# Mutating a minibinder against GabR

The target is the HTH-type transcriptional regulatory protein GabR from Anaerococcus.

Target sequence: MDILINAQSEDPIYIQIKNQIIKAIIEGSLKNNEQLPSLRGLAKELKVSILTVNRAYTELESEGFIVGVQGSGFFVGDTQSLIVKEQYIREIENLFSQAVNLANISNLNLKDLKQLLEMIYKIEIND

Starting binder: PKKPTKEELLEIFREVLDDIDEALGDLDEEAFDKNFDNYIQAMFKEFYKKYPDIEEDDENVYEAFEEAFEEAEERRARRRAQ

Structure prediction before any mutation:
Amino acid sequence: MDILINAQSEDPIYIQIKNQIIKAIIEGSLKNNEQLPSLRGLAKELKVSILTVNRAYTELESEGFIVGVQGSGFFVGDTQSLIVKEQYIREIENLFSQAVNLANISNLNLKDLKQLLEMIYKIEIND
Amino acid sequence: PKKPTKEELLEIFREVLDDIDEALGDLDEEAFDKNFDNYIQAMFKEFYKKYPDIEEDDENVYEAFEEAFEEAEERRARRRAQ
């Protein structure tokens, strides 16, 4: 797992760790039931406090992205696909809202937007 | 409860880490790591419930825990060297 700490970022280090793990889960490079590094192992690798890693993992667990299994460590959680899907849906909704605002400015109606979306979908998915 | 001093935090964390070492000290390094994470996470969940006025980025908490942790790691390393 490739986590990069940017000391110049305005985000606290635990947020940087958390966000990169979430991104890996969303993108599929961390798979369902995949084991995460131990607190001690990751803290040593990143040269950060164990508490920083623990805070990131605790928040990830409370948000449903990972699960602690006693005696075995931390794993990408079973409900992960539902939570990840909801986050994707929220981002898609945000992008659609932005597109609708631009459509209003450009005098494009719903039919025009549906045609644009259909064209984009065909390009991105490939037959 | 009243916010503990750095010295009080150090004693709190020493006691917790001693308890963890007693429970897990006979495990090999890999098994220790797997169980240690769960104990640490559980301990801090209870800690912040008990002391809700302590911020999660409190410098005294970090410094006290790091000191207690280094002490515990040193003791464990000496035991494994036997």

Every structure here is computed, and every verdict on binding is a prediction from a modelled interface rather than a measurement.

## Aspartate 33 to asparagine and aspartate 37 to asparagine

With these two binder mutations, the modelled interface deteriorates. Asn33 trades a salt bridge to target Arg40 for a hydrogen bond, while Asn37 keeps the aspartate's contacts, including a hydrogen bond to the backbone of target Leu39. Binder Gln41 and Lys45 also let go of target Glu61. The lost charge pairs may explain the decline.

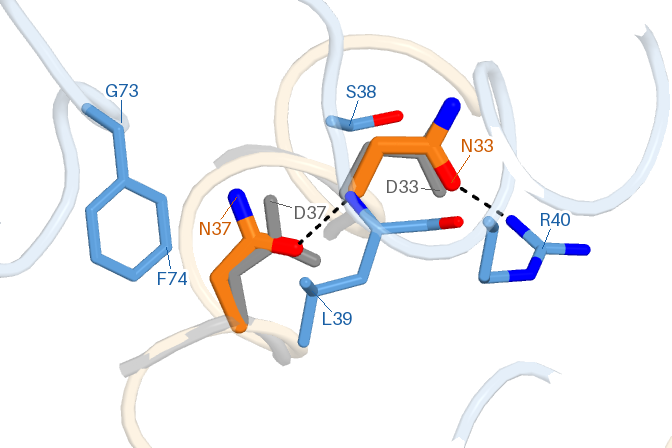
Binder positions 33 and 37 as asparagines near target Ser38, Leu39 and Arg40, with old side chains gray, new ones orange and target residues blue. Only one of the repeated predictions is pictured each time, with dashes for its possible hydrogen bonds; the description keeps to bonds found in a majority of the models.

## Aspartate 37 to valine and glutamine 41 to leucine

The modelled interface deteriorates sharply, leaving no reliable docked arrangement. In the starting binder's second helix, Asp37 hydrogen-bonds to the target's Leu39 backbone, and Gln41 to target Thr58 and Glu61. Neither hydrocarbon replacement can supply those bonds.

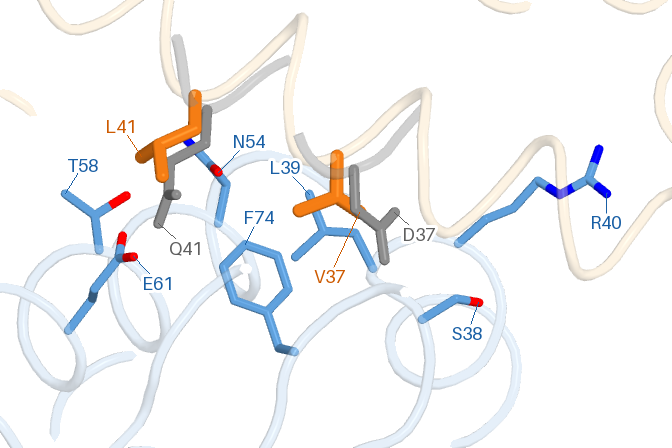
Valine 37 and leucine 41, laid onto the earlier design's pose, near target Leu39, Thr58, Glu61 and Phe74.

## Lysine 34 to arginine and glutamate 56 to arginine

The modelled interface holds about steady, so the starting binder remains the running best. Arg34 still rests against target Ser72, and adds contact with target Gln35 and a hydrogen bond to the Leu36 backbone. In the binder's loop, Arg56 gives up a salt bridge to target Arg55 but removes a like-charge pairing with target Glu59. Gains and losses may cancel.

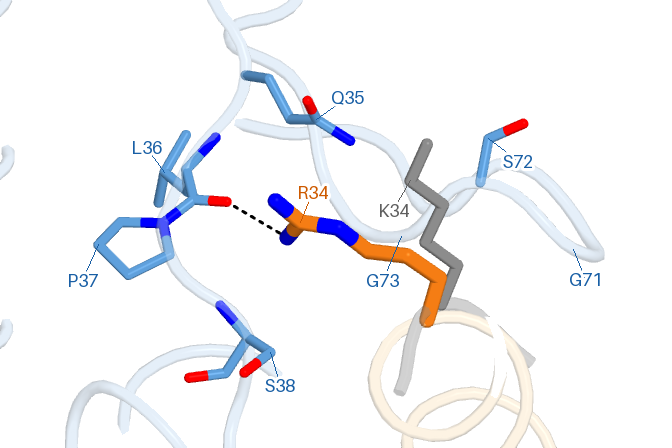
Lysine 34 to arginine, beside target Gln35, Leu36 and Ser72.

## Aspartate 33 to tyrosine and asparagine 38 to glutamate

Here the modelled interface deteriorates badly, and the binder's placement becomes uncertain. Tyrosine cannot replace Asp33's charge opposite target Arg40. Glutamate lacks the amide hydrogens with which Asn38 can bond to the backbone of target Gly71, so both mutations are plausible causes.

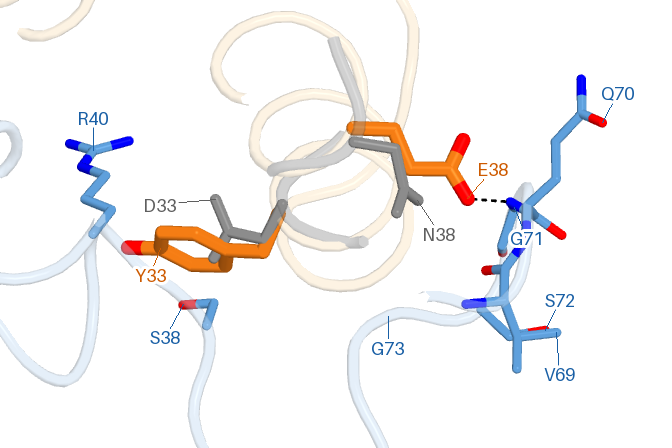
Tyrosine 33 and glutamate 38, with target Arg40, Gln70 and Gly71.

## Aspartate 33 to glutamate and glutamate 66 to methionine

A large deterioration follows, with no dependable model of the complex. Glu33 keeps the charge that pairs with target Arg40 but carries it one carbon farther out. On the binder's third helix, Met66 removes the carboxylate that hydrogen-bonded to target Ser49.

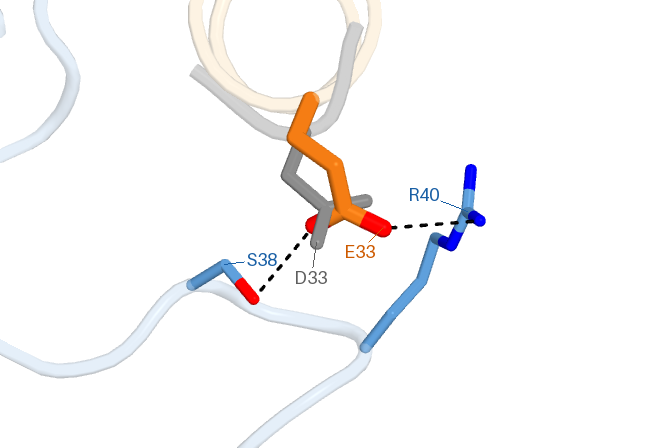
Aspartate 33 to glutamate, with target Ser38 and Arg40.

## Aspartate 33 to leucine, lysine 45 to tyrosine and tyrosine 62 to threonine

The modelled interface deteriorates so far that no convincing pose remains. These mutations remove the charges that paired with target Arg40 and Glu61, along with the ring that covered target Ser49 and Leu51. Their separate costs are unknown.

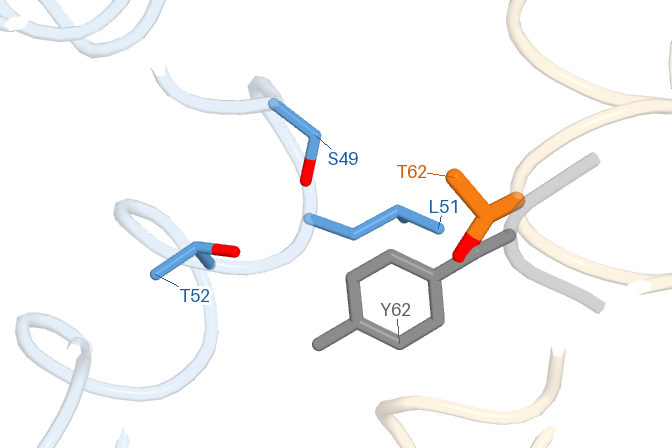
Tyrosine 62 to threonine, with target Ser49, Leu51 and Thr52.

## Aspartate 37 to glutamate and aspartate 57 to asparagine

Conservative as the pair looks, the modelled interface deteriorates steeply and the docking becomes unreliable. Binder Asp57 only grazed target Arg55, whereas Asp37 nestled against target Ser38, Leu39 and Phe74. A longer side chain may fit that spot poorly.

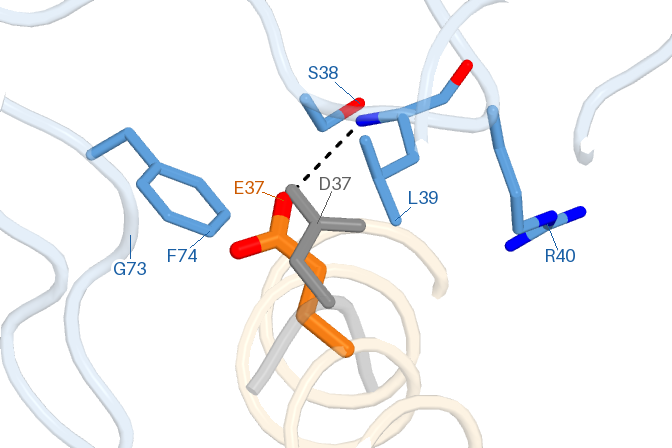
Aspartate 37 to glutamate, among target Ser38, Leu39 and Phe74.

## Tyrosine 62 to valine, phenylalanine 65 to glycine and arginine 76 to leucine

This variant's modelled interface deteriorates severely, with no trustworthy pose. Leu76 removes a positive charge near target Arg40, but the other mutations strip away the rings covering target Ser49, Ile50 and Leu51. Glycine also tends to destabilize helices.

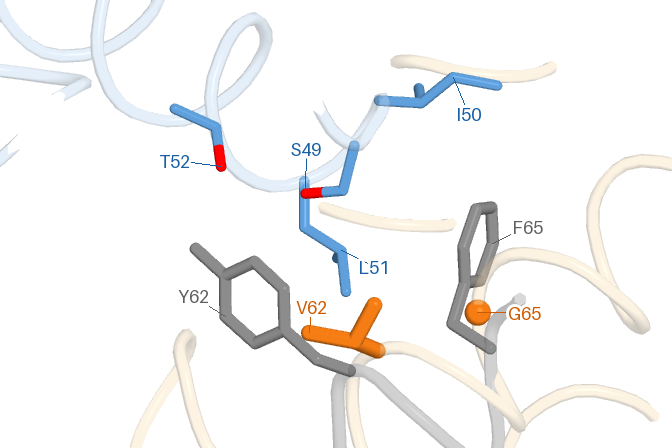
Valine 62 and glycine 65, with target Ser49, Ile50 and Leu51.

## Lysine 34 to glycine and phenylalanine 69 to tyrosine

The modelled interface improves greatly, and this variant becomes the running best. Tyr69 keeps the ring against target Ile50 and adds a hydrogen bond to target Arg40. Where Lys34 leaned on target Ser72, Gly34 only brushes the Gly71–Gly73 stretch.

Losing that side chain may let the helix settle closer: binder Asp33 gains a hydrogen bond to target Ser38, binder Asn38 bonds to the target's Ser72 backbone, and binder Phe36 reaches target Ile50. Either mutation could drive the gain.

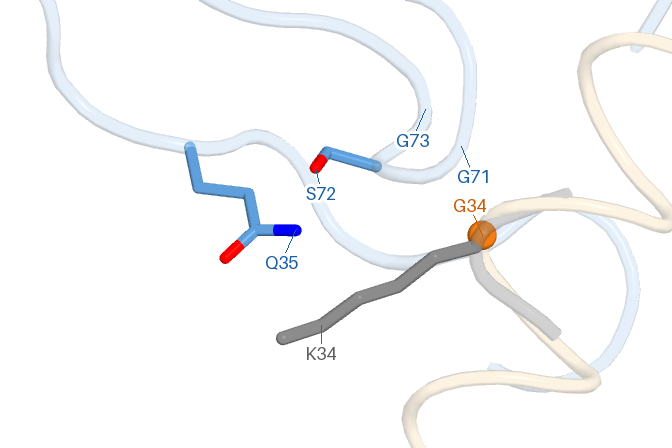
Lysine 34 to glycine, beside target Gly71, Ser72 and Gly73.

## Phenylalanine 32 to tyrosine and aspartate 33 to tyrosine

Against the new running best, the modelled interface deteriorates heavily. Phe32 lay against target Arg40, but Tyr32 finds no lasting contact. Tyr33 hydrogen-bonds to that arginine, yet loses the salt bridge and the bond to target Ser38. Binder Phe36 also leaves target Arg40 and Ile50, suggesting that the whole cluster loosens.

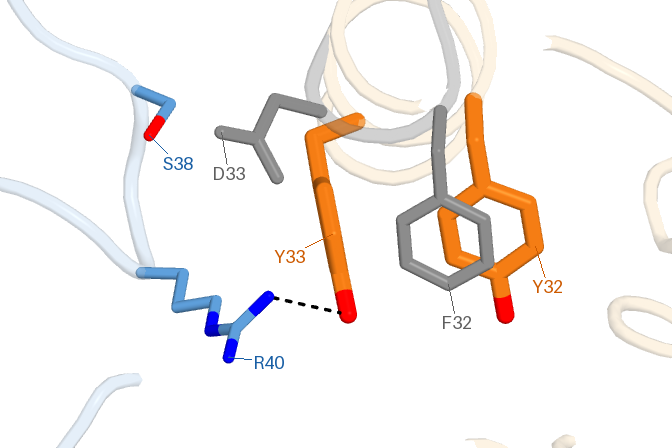
Tyrosines at binder positions 32 and 33, with target Ser38 and Arg40.

## Aspartate 33 to glutamate and glutamate 73 to arginine

The result is a far poorer modelled interface. Glu33 preserves the bonds to target Ser38 and Arg40, but Arg73 loses its salt bridge to Arg40 and makes no stable contact. The charge reversal is the obvious suspect, although Glu33 has now appeared in two much weaker predictions.

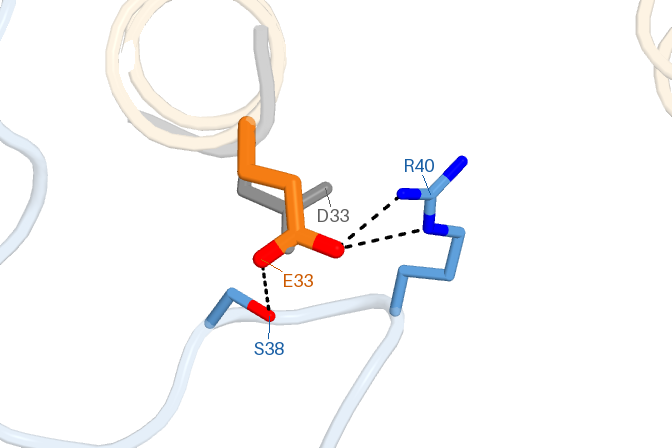
Aspartate 33 to glutamate, beside target Ser38 and Arg40.

## Asparagine 35 to tryptophan, glutamine 41 to valine and glutamate 55 to serine

The modelled interface improves, and all three mutations join the running best. Trp35 exchanges a backbone hydrogen bond with target Gly71 for broader packing on Gln70 and Gly71. Val41 gives up the bond to target Glu61 but stays against Phe74, and its backbone bonds to target Asn54. Binder position 55 makes no steady contact in either form.

Binder Gly34 and Asn38 both gain hydrogen bonds to the target's Gly73 backbone. This snugger fit may outweigh the loss of Tyr69's bond to target Arg40.

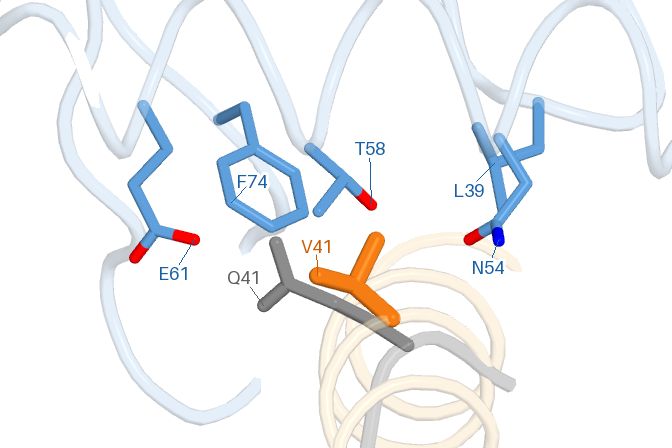
Glutamine 41 to valine, near target Asn54, Glu61 and Phe74.

## Glycine 34 to asparagine, aspartate 37 to glutamate and isoleucine 40 to phenylalanine

Together these make the modelled interface deteriorate markedly. Phe40 reaches beyond target Leu39 to Ile50, Leu51 and Asn54, and Glu37 keeps the aspartate's contacts. However, Asn34 loses the backbone bond to target Gly73, while binder Asp33 leaves target Ser38 and Asn38 loses its bond to target Ser72. Three larger side chains may wedge the helix away.

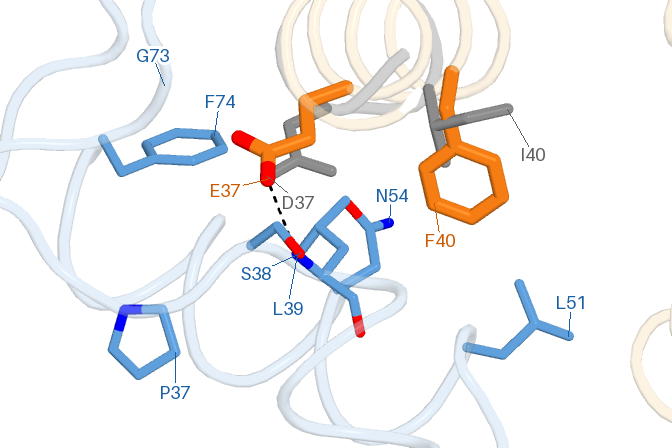
Glutamate 37 and phenylalanine 40, near target Leu39, Leu51, Asn54 and Phe74.

## Phenylalanine 36 to tryptophan, tyrosine 62 to glutamate and phenylalanine 65 to leucine

The modelled interface deteriorates by a wide margin. Trp36 loses contact with target Arg40, as do binder Glu29 and Phe32. Glu62 bonds to the backbone of target Ile50 but abandons Leu51, and Leu65 scarcely reaches either. A new polar bond apparently cannot make up for so much lost packing.

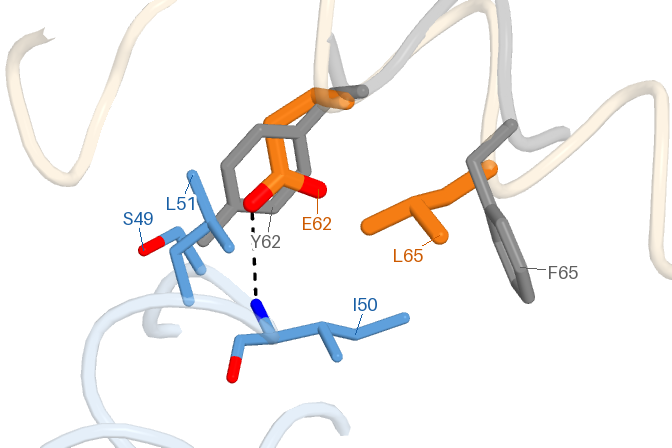
Glutamate 62 and leucine 65 near target Ser49, Ile50 and Leu51, with the old binder laid onto the new pose.

## Phenylalanine 44 to leucine and phenylalanine 65 to histidine

Again the modelled interface deteriorates substantially. Leu44 keeps target Leu51 and adds Asn54, while His65 still touches target Ile50 and Leu51, though its polar ring probably suits them less well. Farther away, binder Gly34 and Asn38 lose bonds to the target backbone at Ser72 and Gly73, a shift the local contacts do not explain.

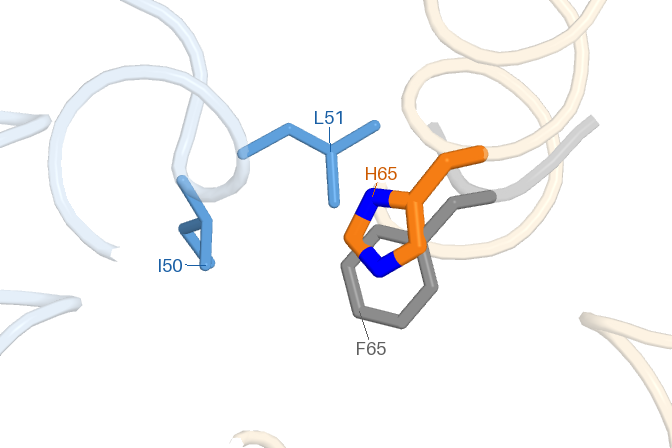
Phenylalanine 65 to histidine, against target Ile50 and Leu51.

## Aspartate 37 to threonine and phenylalanine 44 to methionine

The modelled interface improves, and the running best takes on both mutations. Thr37 keeps the hydrogen bond to the target's Leu39 backbone and packs against Leu39, Gly73 and Phe74. Its hydroxyl and methyl plausibly suit this partly polar, partly greasy site. Flexible Met44 touches target Asn54 as well as Leu51, but Leu44 did too, so that contact alone is no explanation. The gain comes despite lost bonds from binder Asp33 to target Ser38 and from Gly34 to target Gly73.

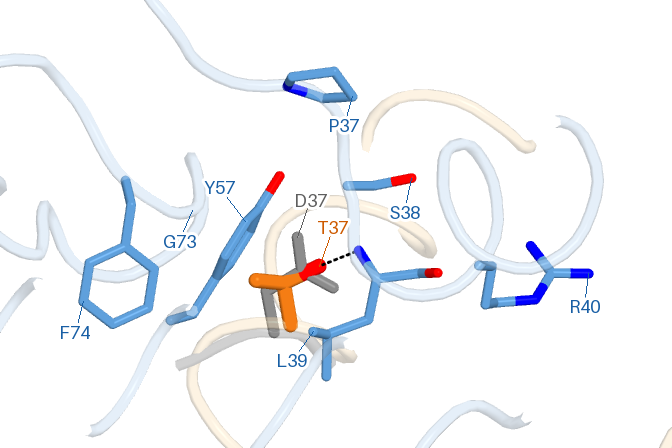
Aspartate 37 to threonine, among target Leu39, Gly73 and Phe74.

## Tryptophan 35 to leucine, threonine 37 to valine and asparagine 38 to tryptophan

This time the modelled interface deteriorates strongly. Leu35 retains target Gly71 but loses Gln70. Val37 matches threonine's shape without its hydroxyl, and the bond to the target's Leu39 backbone disappears. Trp38 bonds to the backbone of target Val69, seemingly a poor exchange for Asn38's bonds along target Gly71, Ser72 and Gly73.

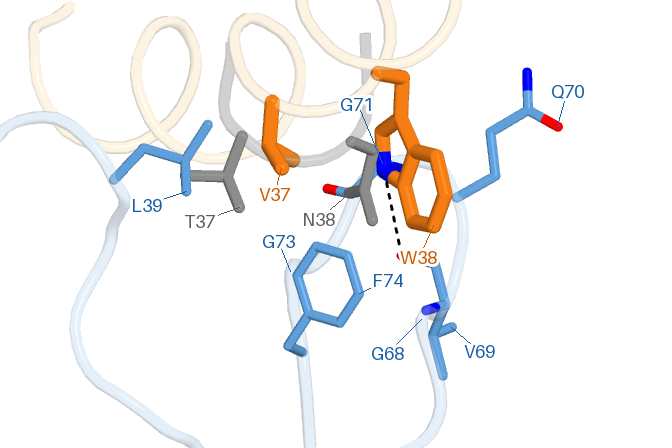
Valine 37 and tryptophan 38, near target Leu39, Val69, Gln70 and Gly71.

## Tryptophan 35 to histidine, valine 61 to tryptophan and tyrosine 69 to aspartate

The modelled interface deteriorates considerably. His35 loses target Gln70, and Trp61, like the valine before it, only skims target Leu51. Asp69 forms a salt bridge with target Arg40 but surrenders the ring's packing on Arg40 and Ile50, and binder Phe32 leaves Arg40 too. Extra charge seems unable to replace this aromatic cover.

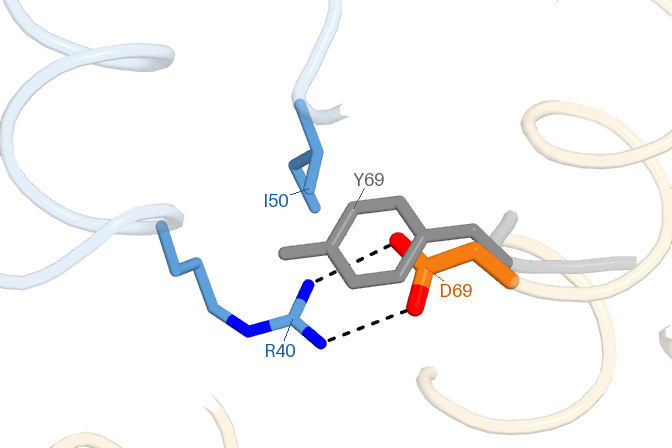
Tyrosine 69 to aspartate, with target Arg40 and Ile50.

## The best design and what GabR asks of a binder

The best design carries Gly34, Trp35, Thr37, Val41, Met44, Ser55 and Tyr69. Its modelled interface is confidently placed and far better than the starting one.

Final binder: PKKPTKEELLEIFREVLDDIDEALGDLDEEAFDGWFTNYIVAMMKEFYKKYPDISEDDENVYEAFEEAYEEAEERRARRRAQ

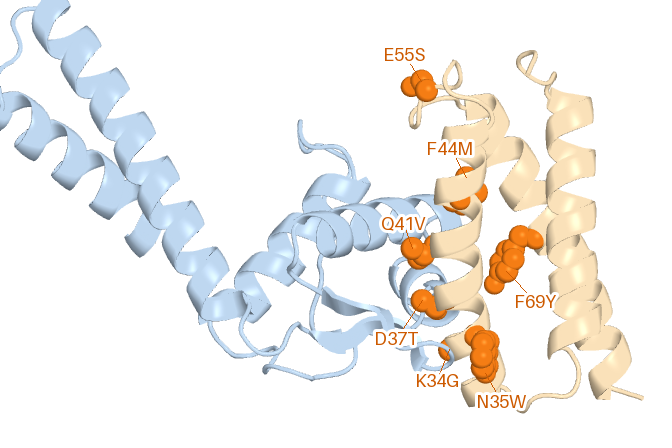
The final complex, with the target pale blue, the binder pale orange and side chains that differ from the start as orange spheres.

Because mutations always came in groups, the preferences at single positions are inferences. Around target Arg40, the predictions favor both charge and aromatic packing: binder Asp33 and Glu73 supply salt bridges, while Phe32, Phe36 and Tyr69 supply rings. Target Ile50 and Leu51 appear to want hydrophobic cover, provided by binder Met44, Tyr62 and Phe65.

Along the target's Gln70–Gly73 stretch, the predictions favor glycine at binder position 34, a broad ring at 35 and asparagine at 38 to bond with the exposed backbone. Beside target Leu39 and Phe74, they favor a compact hydrogen-bonding residue at 37, best seen as threonine, with valine at 41. Binder Lys45 adds a salt bridge to target Glu61.

The predictions argue against replacing Asp33, putting valine or glutamate at 37, reversing the charge at 73, or trading the rings at 62, 65 and 69 for smaller or more polar side chains.